Q: The target is a YdhG-like domain-containing protein from Bacteroidota.

Target sequence: MPLKKLSLRGKAEVDEFINQLNHPYKEEILLLRSIIINANSNIAERVKWNAPSFYSKKDMAAFNLRAKGYVQIIFIFHDGKMIEDPSFLQGSWKDRREARFYGVEDIKMKRSALEQFVNDWLSL

Starting minibinder: SPLTDKEQREEDAREMLRFFRKKMRRLIKLGDKEALAELREEIAEYAELVKSQGGDVKGFEELLKQQ

Backbone model:
Amino acid sequence: MPLKKLSLRGKAEVDEFINQLNHPYKEEILLLRSIIINANSNIAERVKWNAPSFYSKKDMAAFNLRAKGYVQIIFIFHDGKMIEDPSFLQGSWKDRREARFYGVEDIKMKRSALEQFVNDWLSL
Amino acid sequence: SPLTDKEQREEDAREMLRFFRKKMRRLIKLGDKEALAELREEIAEYAELVKSQGGDVKGFEELLKQQ
């Protein structure tokens, strides 16, 4: 399936998921989604694991919408690759890291780090 | 009271298992074989995440054994 057609279908799926979402941090979720998808045109989106998710050839990230008090994104790494950034990413698992976002102003302060992460991940 | 990170992951896994069970039942009822195959892959990928974090995957493994 052509990348453009996959991108439109994934966007519609995520739009519908978010439209039906009842979540205290919906504004933050929308802002984070926009930052990630606009950071690089090779990132596509879909609903996976009951959440907005982002991928290219392989899965890159997914929201965890069950967290209380913040919005969490889980980042996924493949083939023994990893990105370490202790000021932005948390966790010590083999092939996962996470970031936590504590409101719109926190997202704005972390925006550049998130954009850089997306581009670095694609270069792995 | 706030949960520890471990307790939060255990709660997340329980909630996700409930979600997967409900979705599988619905797709079986609809007869949507392609969506069922995709869901099985999704369940397996999530179970690997839980396992990598030291969590209990028994419920996911039992769900995957169902036809």

A: All structures and outcomes here come from a structure prediction model rather than measurement, so real binding may differ.

Q: What does D12E, in the binder's first helix, do?

A: Predicted binding is greatly reduced. Binder D12 hydrogen-bonds to target N64 and lies against target R66, forming a salt bridge with it. With glutamate, the binder can no longer be placed reliably. The charge is the same and the side chain just one carbon longer, which suggests that this site needs aspartate's shorter reach. The starting design remains the running best.

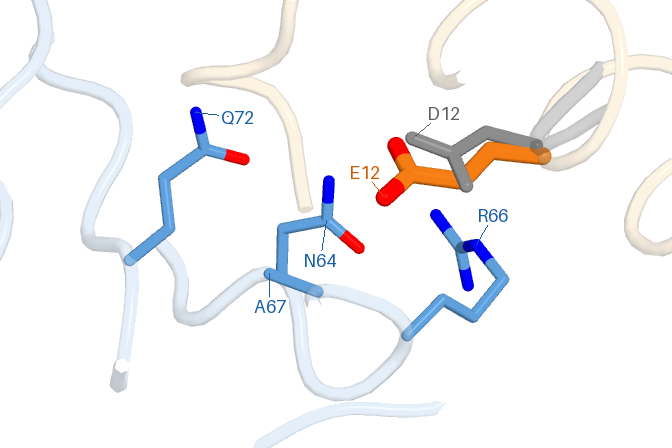
D12E laid onto the earlier design's pose, with the old side chain in gray, the new one in orange, and target N64, R66, A67 and Q72 in blue. Each close-up shows one of several predicted models, with close polar atoms joined by dashes; the text follows the consensus of the predictions, so the two can differ.

Q: What about E45D, in the second helix?

A: This improves predicted binding. Binder E45 forms a salt bridge with target K48 while sitting near the like charge of target D59. Aspartate retains both features and also packs against target K48 and W49, so the shorter acid seems to fit more snugly. E45D is carried forward in the new running best.

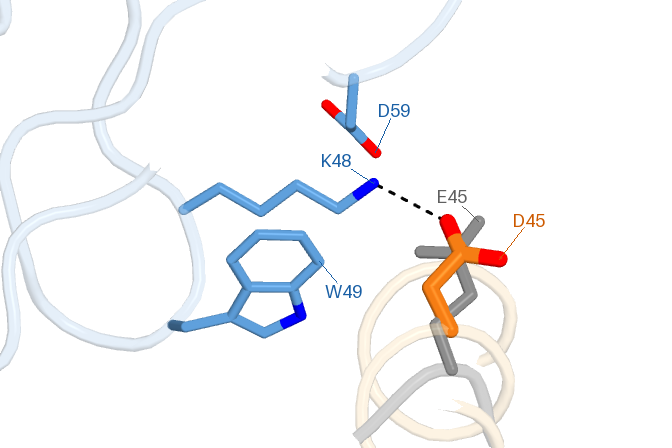
E45D beside target K48, W49 and D59.

Q: How does a variant with D5Q, Q8D, E11D and D45F compare with that?

A: Its predicted binding is sharply reduced, and no dependable complex emerges. The substitutions remove the acids behind two salt bridges, from binder D5 to target R100 and from binder D45 to target K48. Binder Q8 only grazes target R66 and E11 has no consistent partner, so the missing bridges are plausible causes, though the four effects cannot be separated.

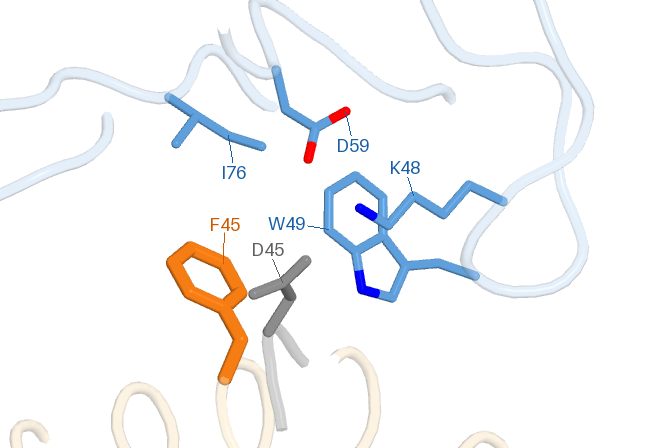
D45F with target K48, W49, D59 and I76.

Q: And L49W, in the binder's second helix?

A: Predicted binding is improved. Leucine here rests against target R96, whereas tryptophan reaches both R96 and W93 of the target. Its broad ring probably offers more surface to the arginine and the neighboring aromatic side chain. Binder M16 also gains contact with target R66. The running best now carries E45D and L49W.

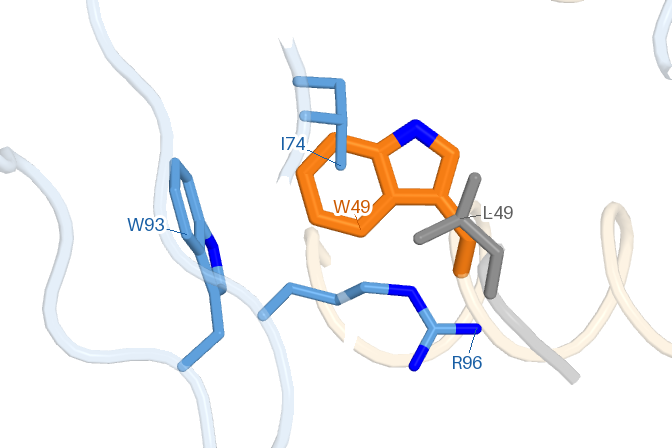
L49W with target I74, W93 and R96.

Q: What happens with Q8Y, D12N, E15L and S52I together?

A: They reduce predicted binding greatly, leaving the binder's position uncertain. In the running best, binder Q8 hydrogen-bonds to the backbone of target R66, binder D12 and E15 pack against that arginine, and binder S52 just brushes target W93. Removing two acids and adding a bulky ring around a positive residue may disrupt that patch, but no single substitution is isolated.

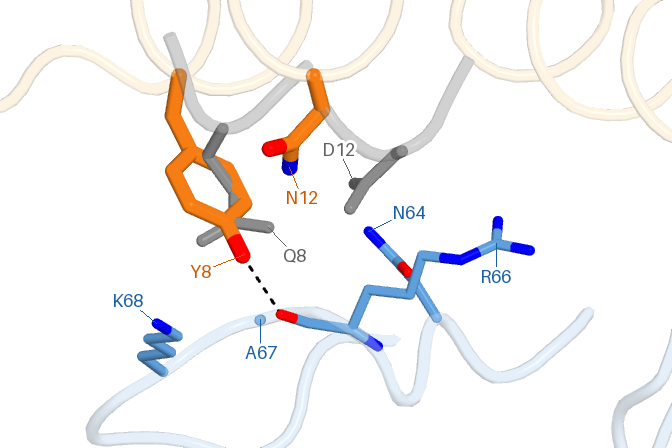
Q8Y and D12N near target N64, R66, A67 and K68.

Q: How about D5G, D12H, F19H and S52T?

A: Predicted binding is much reduced, with no reliable bound arrangement. Glycine cannot keep binder D5's salt bridge to target R100 and tends to loosen helices. Histidines replace both binder D12, which meets target N64 and R66, and binder F19, which rests on target N50. S52T alters only a marginal contact with target W93. Several of these changes could contribute.

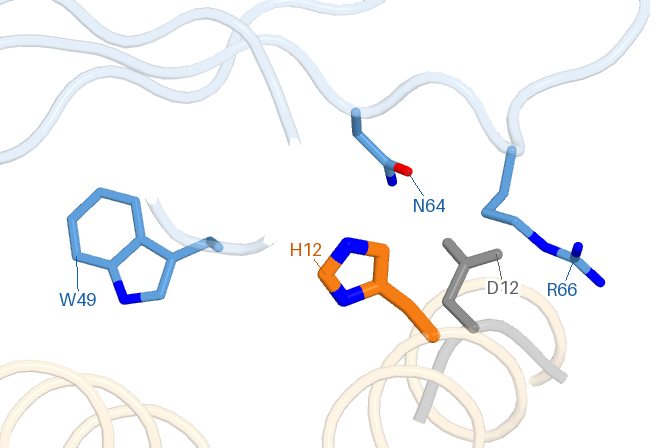
D12H with target W49, N64 and R66.

Q: What is the effect of Q8V, D45Y, Y46M and W49F in the binder?

A: The result is a large reduction in predicted binding, and the model cannot settle on a complex. D45Y removes the charge that pairs with target K48, Y46M takes an aromatic ring away from target W49, and W49F shrinks the ring lying against target W93 and R96. Valine also lacks the amide of binder Q8, which bonds to the backbone of target R66. Their individual costs are unknown.

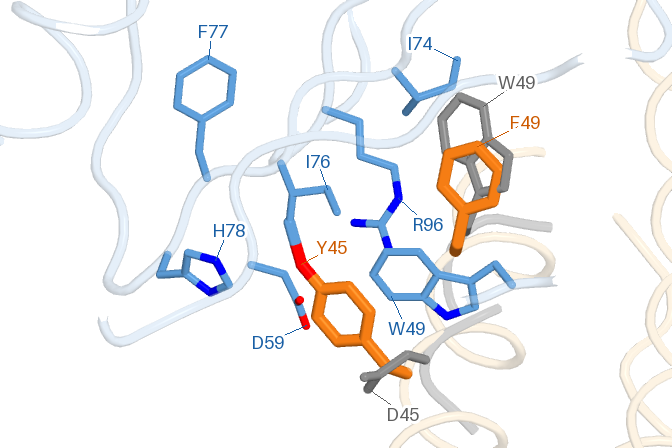
Binder D45Y and W49F near target W49, D59, I76 and R96.

Q: And the variant with D5Y, D12W, M16D and S52Y?

A: Predicted binding is strongly reduced, and the docking is unreliable. Large aromatics replace the binder acids facing target R100, N64 and R66, as well as the small serine near target W93. M16D puts a charge where methionine packs against target W49 and R66. Crowding and lost polar pairing are both reasonable guesses.

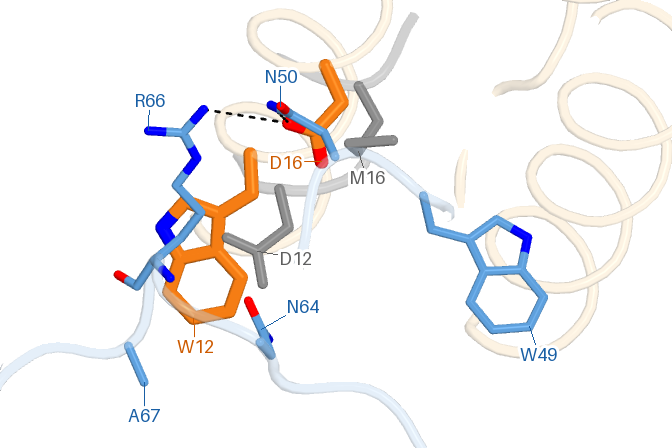
D12W and M16D among target W49, N50, N64 and R66.

Q: What does F19L, in the first helix, do alone?

A: It greatly reduces predicted binding. Leucine still touches target N50, as phenylalanine does, but binder M16 loses its contact with target R66. The flat ring may support the local packing better than a branched side chain, although so small a change in contacts does not fully explain the drop.

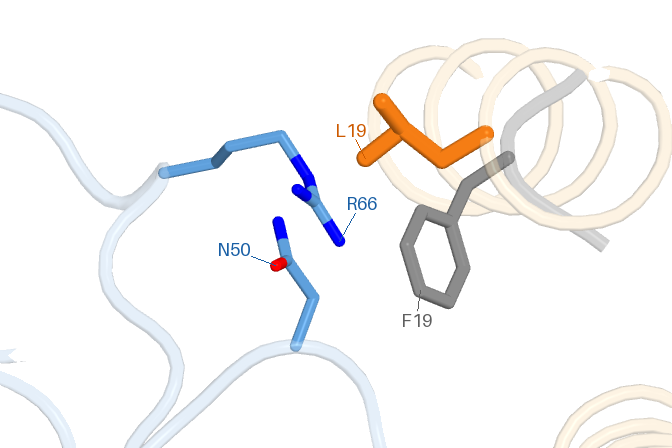
F19L beside target N50 and R66.

Q: How does the binder fare with E15V, I28L, W49L and Q66E?

A: Predicted binding is improved. In the first helix, V15 packs against target R66 as the glutamate does, so that contact needs no charge. Binder position 49 returns to leucine, trading tryptophan's contacts with target W93 and R96 for hydrophobic packing on target W49 and I76. Elsewhere, binder S52 gains a hydrogen bond to target D95, while binder M16 loses touch with target R66.

Binder positions 28, in the first helix, and 66, in a loop, have no consistent target contact before or after. The gain belongs to the group as a whole, and the running best now differs from the start by E15V, I28L, E45D and Q66E.

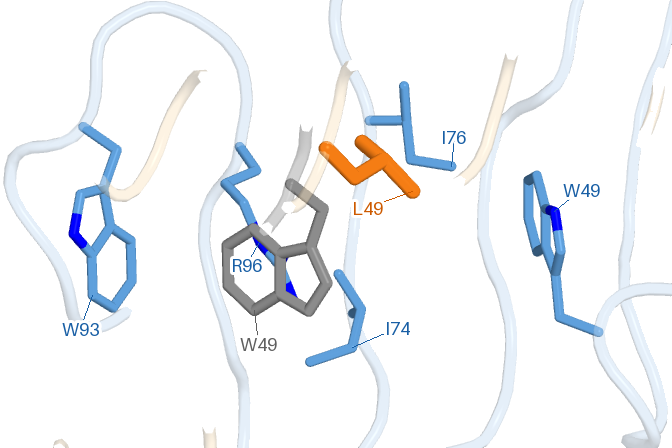
Binder W49L with target W49, I74, I76, W93 and R96.

Q: What follows from V15E, E42D, D45H and Y46V?

A: Predicted binding is heavily reduced, with no trustworthy placement. V15E restores an acid beside target R66, while the other substitutions converge on target W49. Binder E42 packs against target K48 and W49 and forms backbone-mediated hydrogen bonds with the latter. Binder D45 and Y46 touch the same tryptophan, and D45 pairs with target K48. Altering all three probably dismantles this cluster.

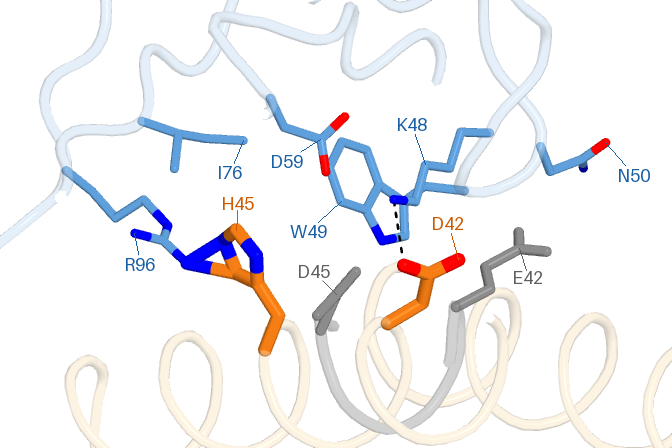
E42D and D45H near target K48, W49, N50 and D59.

Q: What about Q8Y by itself?

A: Predicted binding is greatly reduced, and the binder has no well-defined position. In the running best, this first-helix glutamine only skims target R66, so its contacts do not explain the size of the effect. The variant does show that Q8Y can be costly without accompanying substitutions.

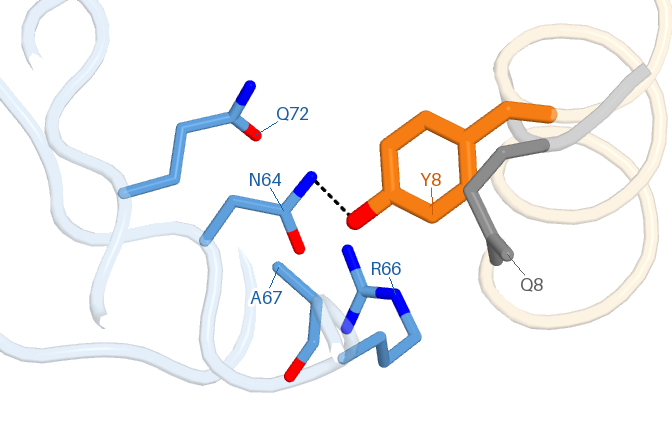
Q8Y with target N64, R66, A67 and Q72.

Q: And E42D, D45E, K51Q and E61F?

A: This set sharply reduces predicted binding and yields no credible complex. It shortens one acid and lengthens another where the binder meets target K48 and W49. Both keep their charge, so reach may matter, in line with the earlier preference for D45. Binder K51, in the second helix, and E61, in the third, lack regular target contacts, but indirect effects from them cannot be excluded.

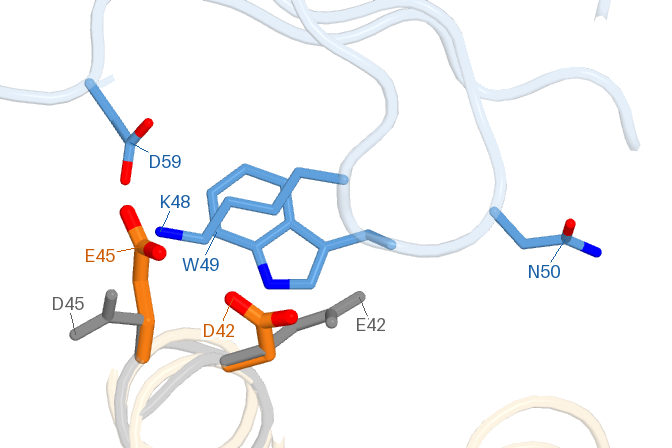
E42D and D45E laid onto the earlier design's pose, with target K48, W49, N50 and D59.

Q: What do E11Q, D12N, V15E and V57T do together?

A: Predicted binding is reduced by a wide margin. Binder N12 still lies against target R66 but loses aspartate's salt bridge to it and the hydrogen bond to target N64. Binder E15 makes its own bridge to R66, apparently without compensating. Binder position 11 loses a faint touch on R66, position 57 in the third helix stays out of contact, and binder D5 now sits near the like charge of target E98. Losing D12 is a likely contributor, though it is not isolated.

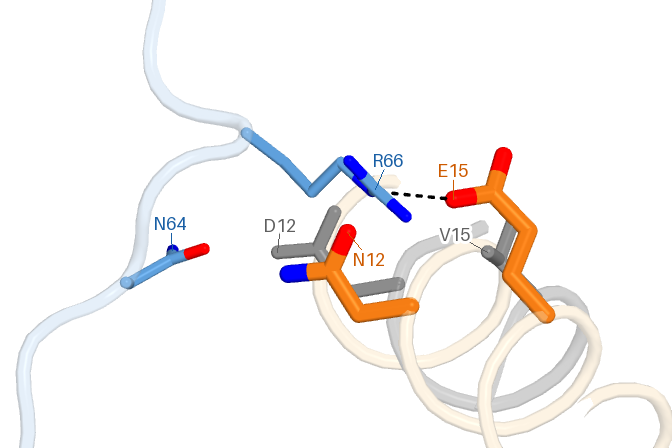
D12N and V15E beside target N64 and R66.

Q: How does D45N compare with the running best?

A: Its predicted binding is far lower, and the bound arrangement becomes uncertain. Asparagine is about the size of aspartate but cannot form the salt bridge with target K48. Neutralizing this position should ease any repulsion from target D59, so the result suggests that attraction to the lysine matters more.

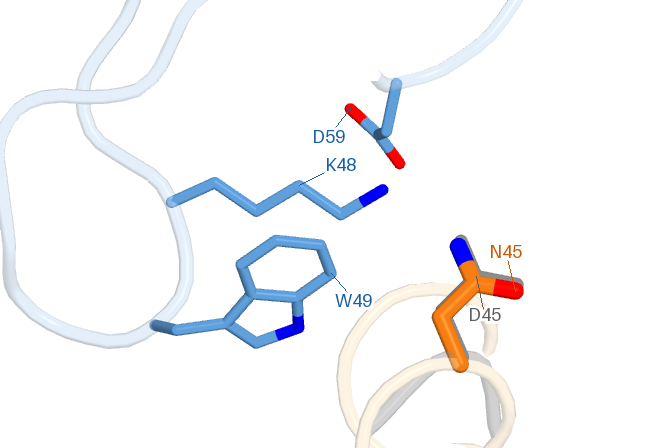
D45N laid onto the earlier design's pose, with target K48, W49 and D59.

Q: What happens with E11Q alone, in the first helix?

A: Predicted binding is reduced. Binder E11 makes only glancing contact with target R66, and glutamine has no steady partner. Binder L49 also loses its packing against target W49 and I76. The acid may help orient the binder through longer-range attraction to the arginine, but the link to the second helix is unclear.

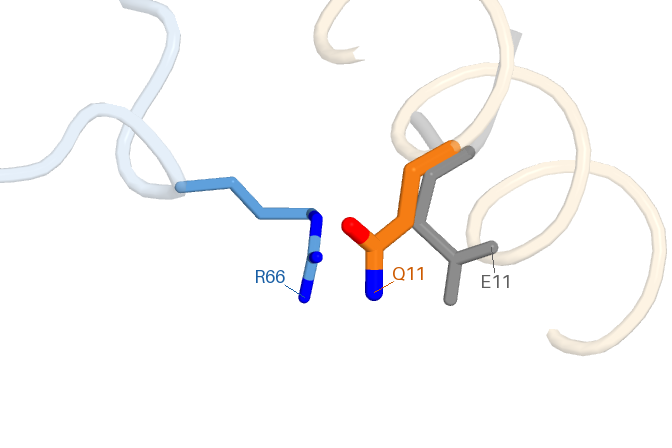
E11Q near target R66.

Q: And Q8T?

A: It reduces predicted binding greatly, leaving no reliable docking. Threonine branches close to the backbone and suits helices less well than glutamine, but that would not account for tyrosine's similar outcome. Glutamine's slim, flexible, polar side chain may suit this spot, though its light contact with target R66 offers little evidence.

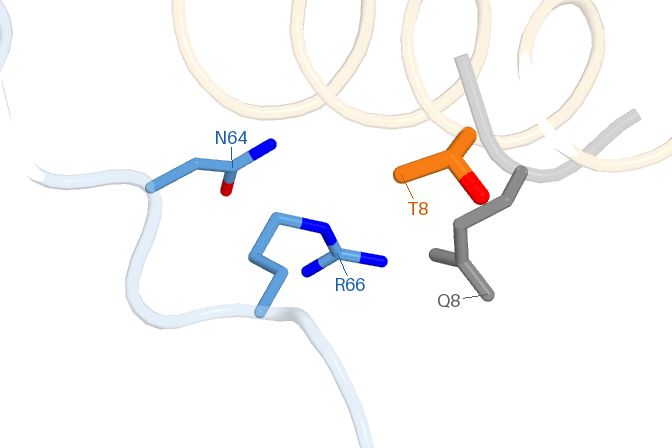
Q8T beside target N64 and R66.

Q: What does Q53R, in the second helix, do?

A: Predicted binding is much reduced. Binder Q53 packs against target W93 and R96 and hydrogen-bonds to R96. Arginine keeps only the W93 contact, and binder L49 comes away from target W49 and I76. Glutamine can accept a hydrogen bond from the target's arginine, whereas a second arginine cannot and probably repels it.

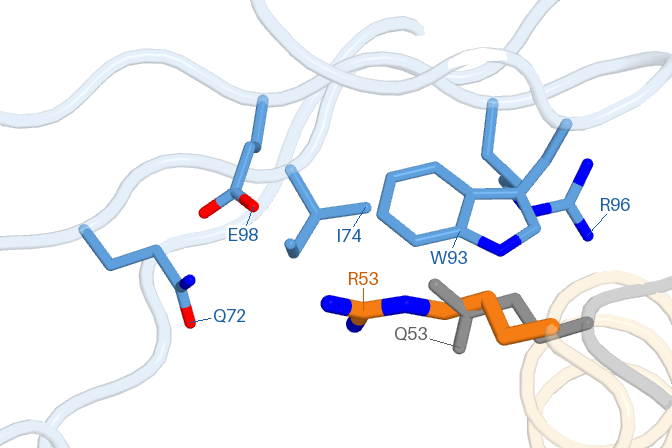
Q53R with target I74, W93, R96 and E98.

Q: What about L30A, in the first helix?

A: Predicted binding is essentially unchanged. Neither leucine nor alanine makes a lasting contact with the target here, and both suit a helix, which may explain the tolerance. The running best keeps L30.

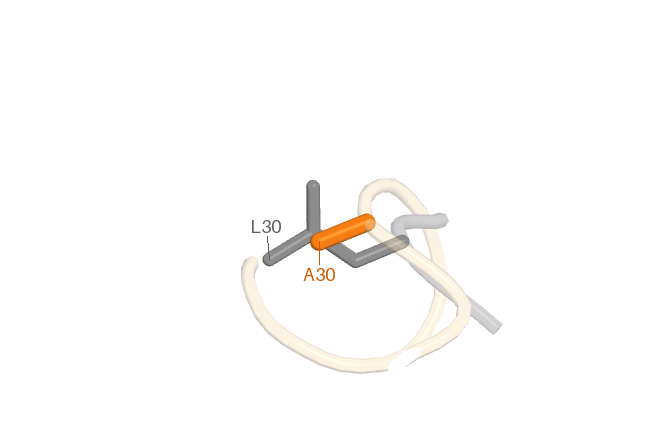
L30A, with no target residue close enough to be drawn.

Q: Which design is best overall?

A: It is the one carrying E15V, I28L, E45D and Q66E. Its predicted binding is greatly improved over the start, and its interface is modelled with confidence.

Final minibinder: SPLTDKEQREEDARVMLRFFRKKMRRLLKLGDKEALAELREEIADYAELVKSQGGDVKGFEELLKEQ

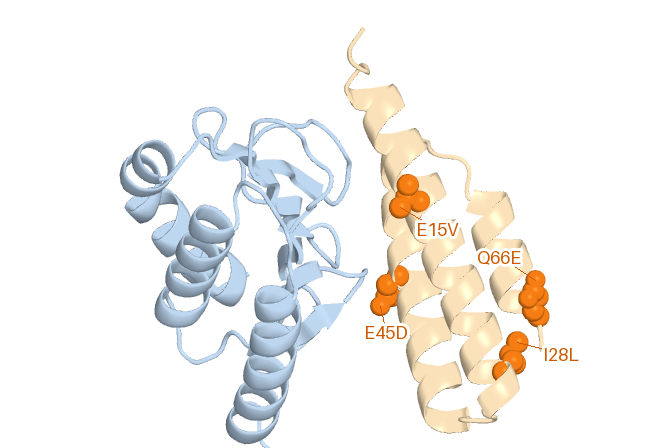
The whole final complex, with the target in pale blue, the binder in pale orange and the side chains that differ from the start as orange spheres.

Q: What does this target want from a binder?

A: On the binder's first helix, the predictions favor aspartate at 12 for target N64 and R66, phenylalanine at 19 against target N50, and keeping Q8 and E11 despite their faint contacts. Binder D5 pairs with target R100, V15 packs on target R66 and M16 on target W49, though none of those three is tested alone.

On the second helix, they favor a short acid at 45 for target K48, with binder E42 and Y46 gathered around target W49. Binder position 49 accommodates leucine or tryptophan, with leucine meeting target W49 and I76 in the best design. There, neutral polar S52 and Q53 hydrogen-bond to target D95 and R96, respectively.

The predictions disfavor lengthening binder D12, neutralizing D45 or E11, trading F19 for leucine, putting tyrosine or threonine at 8, and placing arginine at 53 opposite target R96.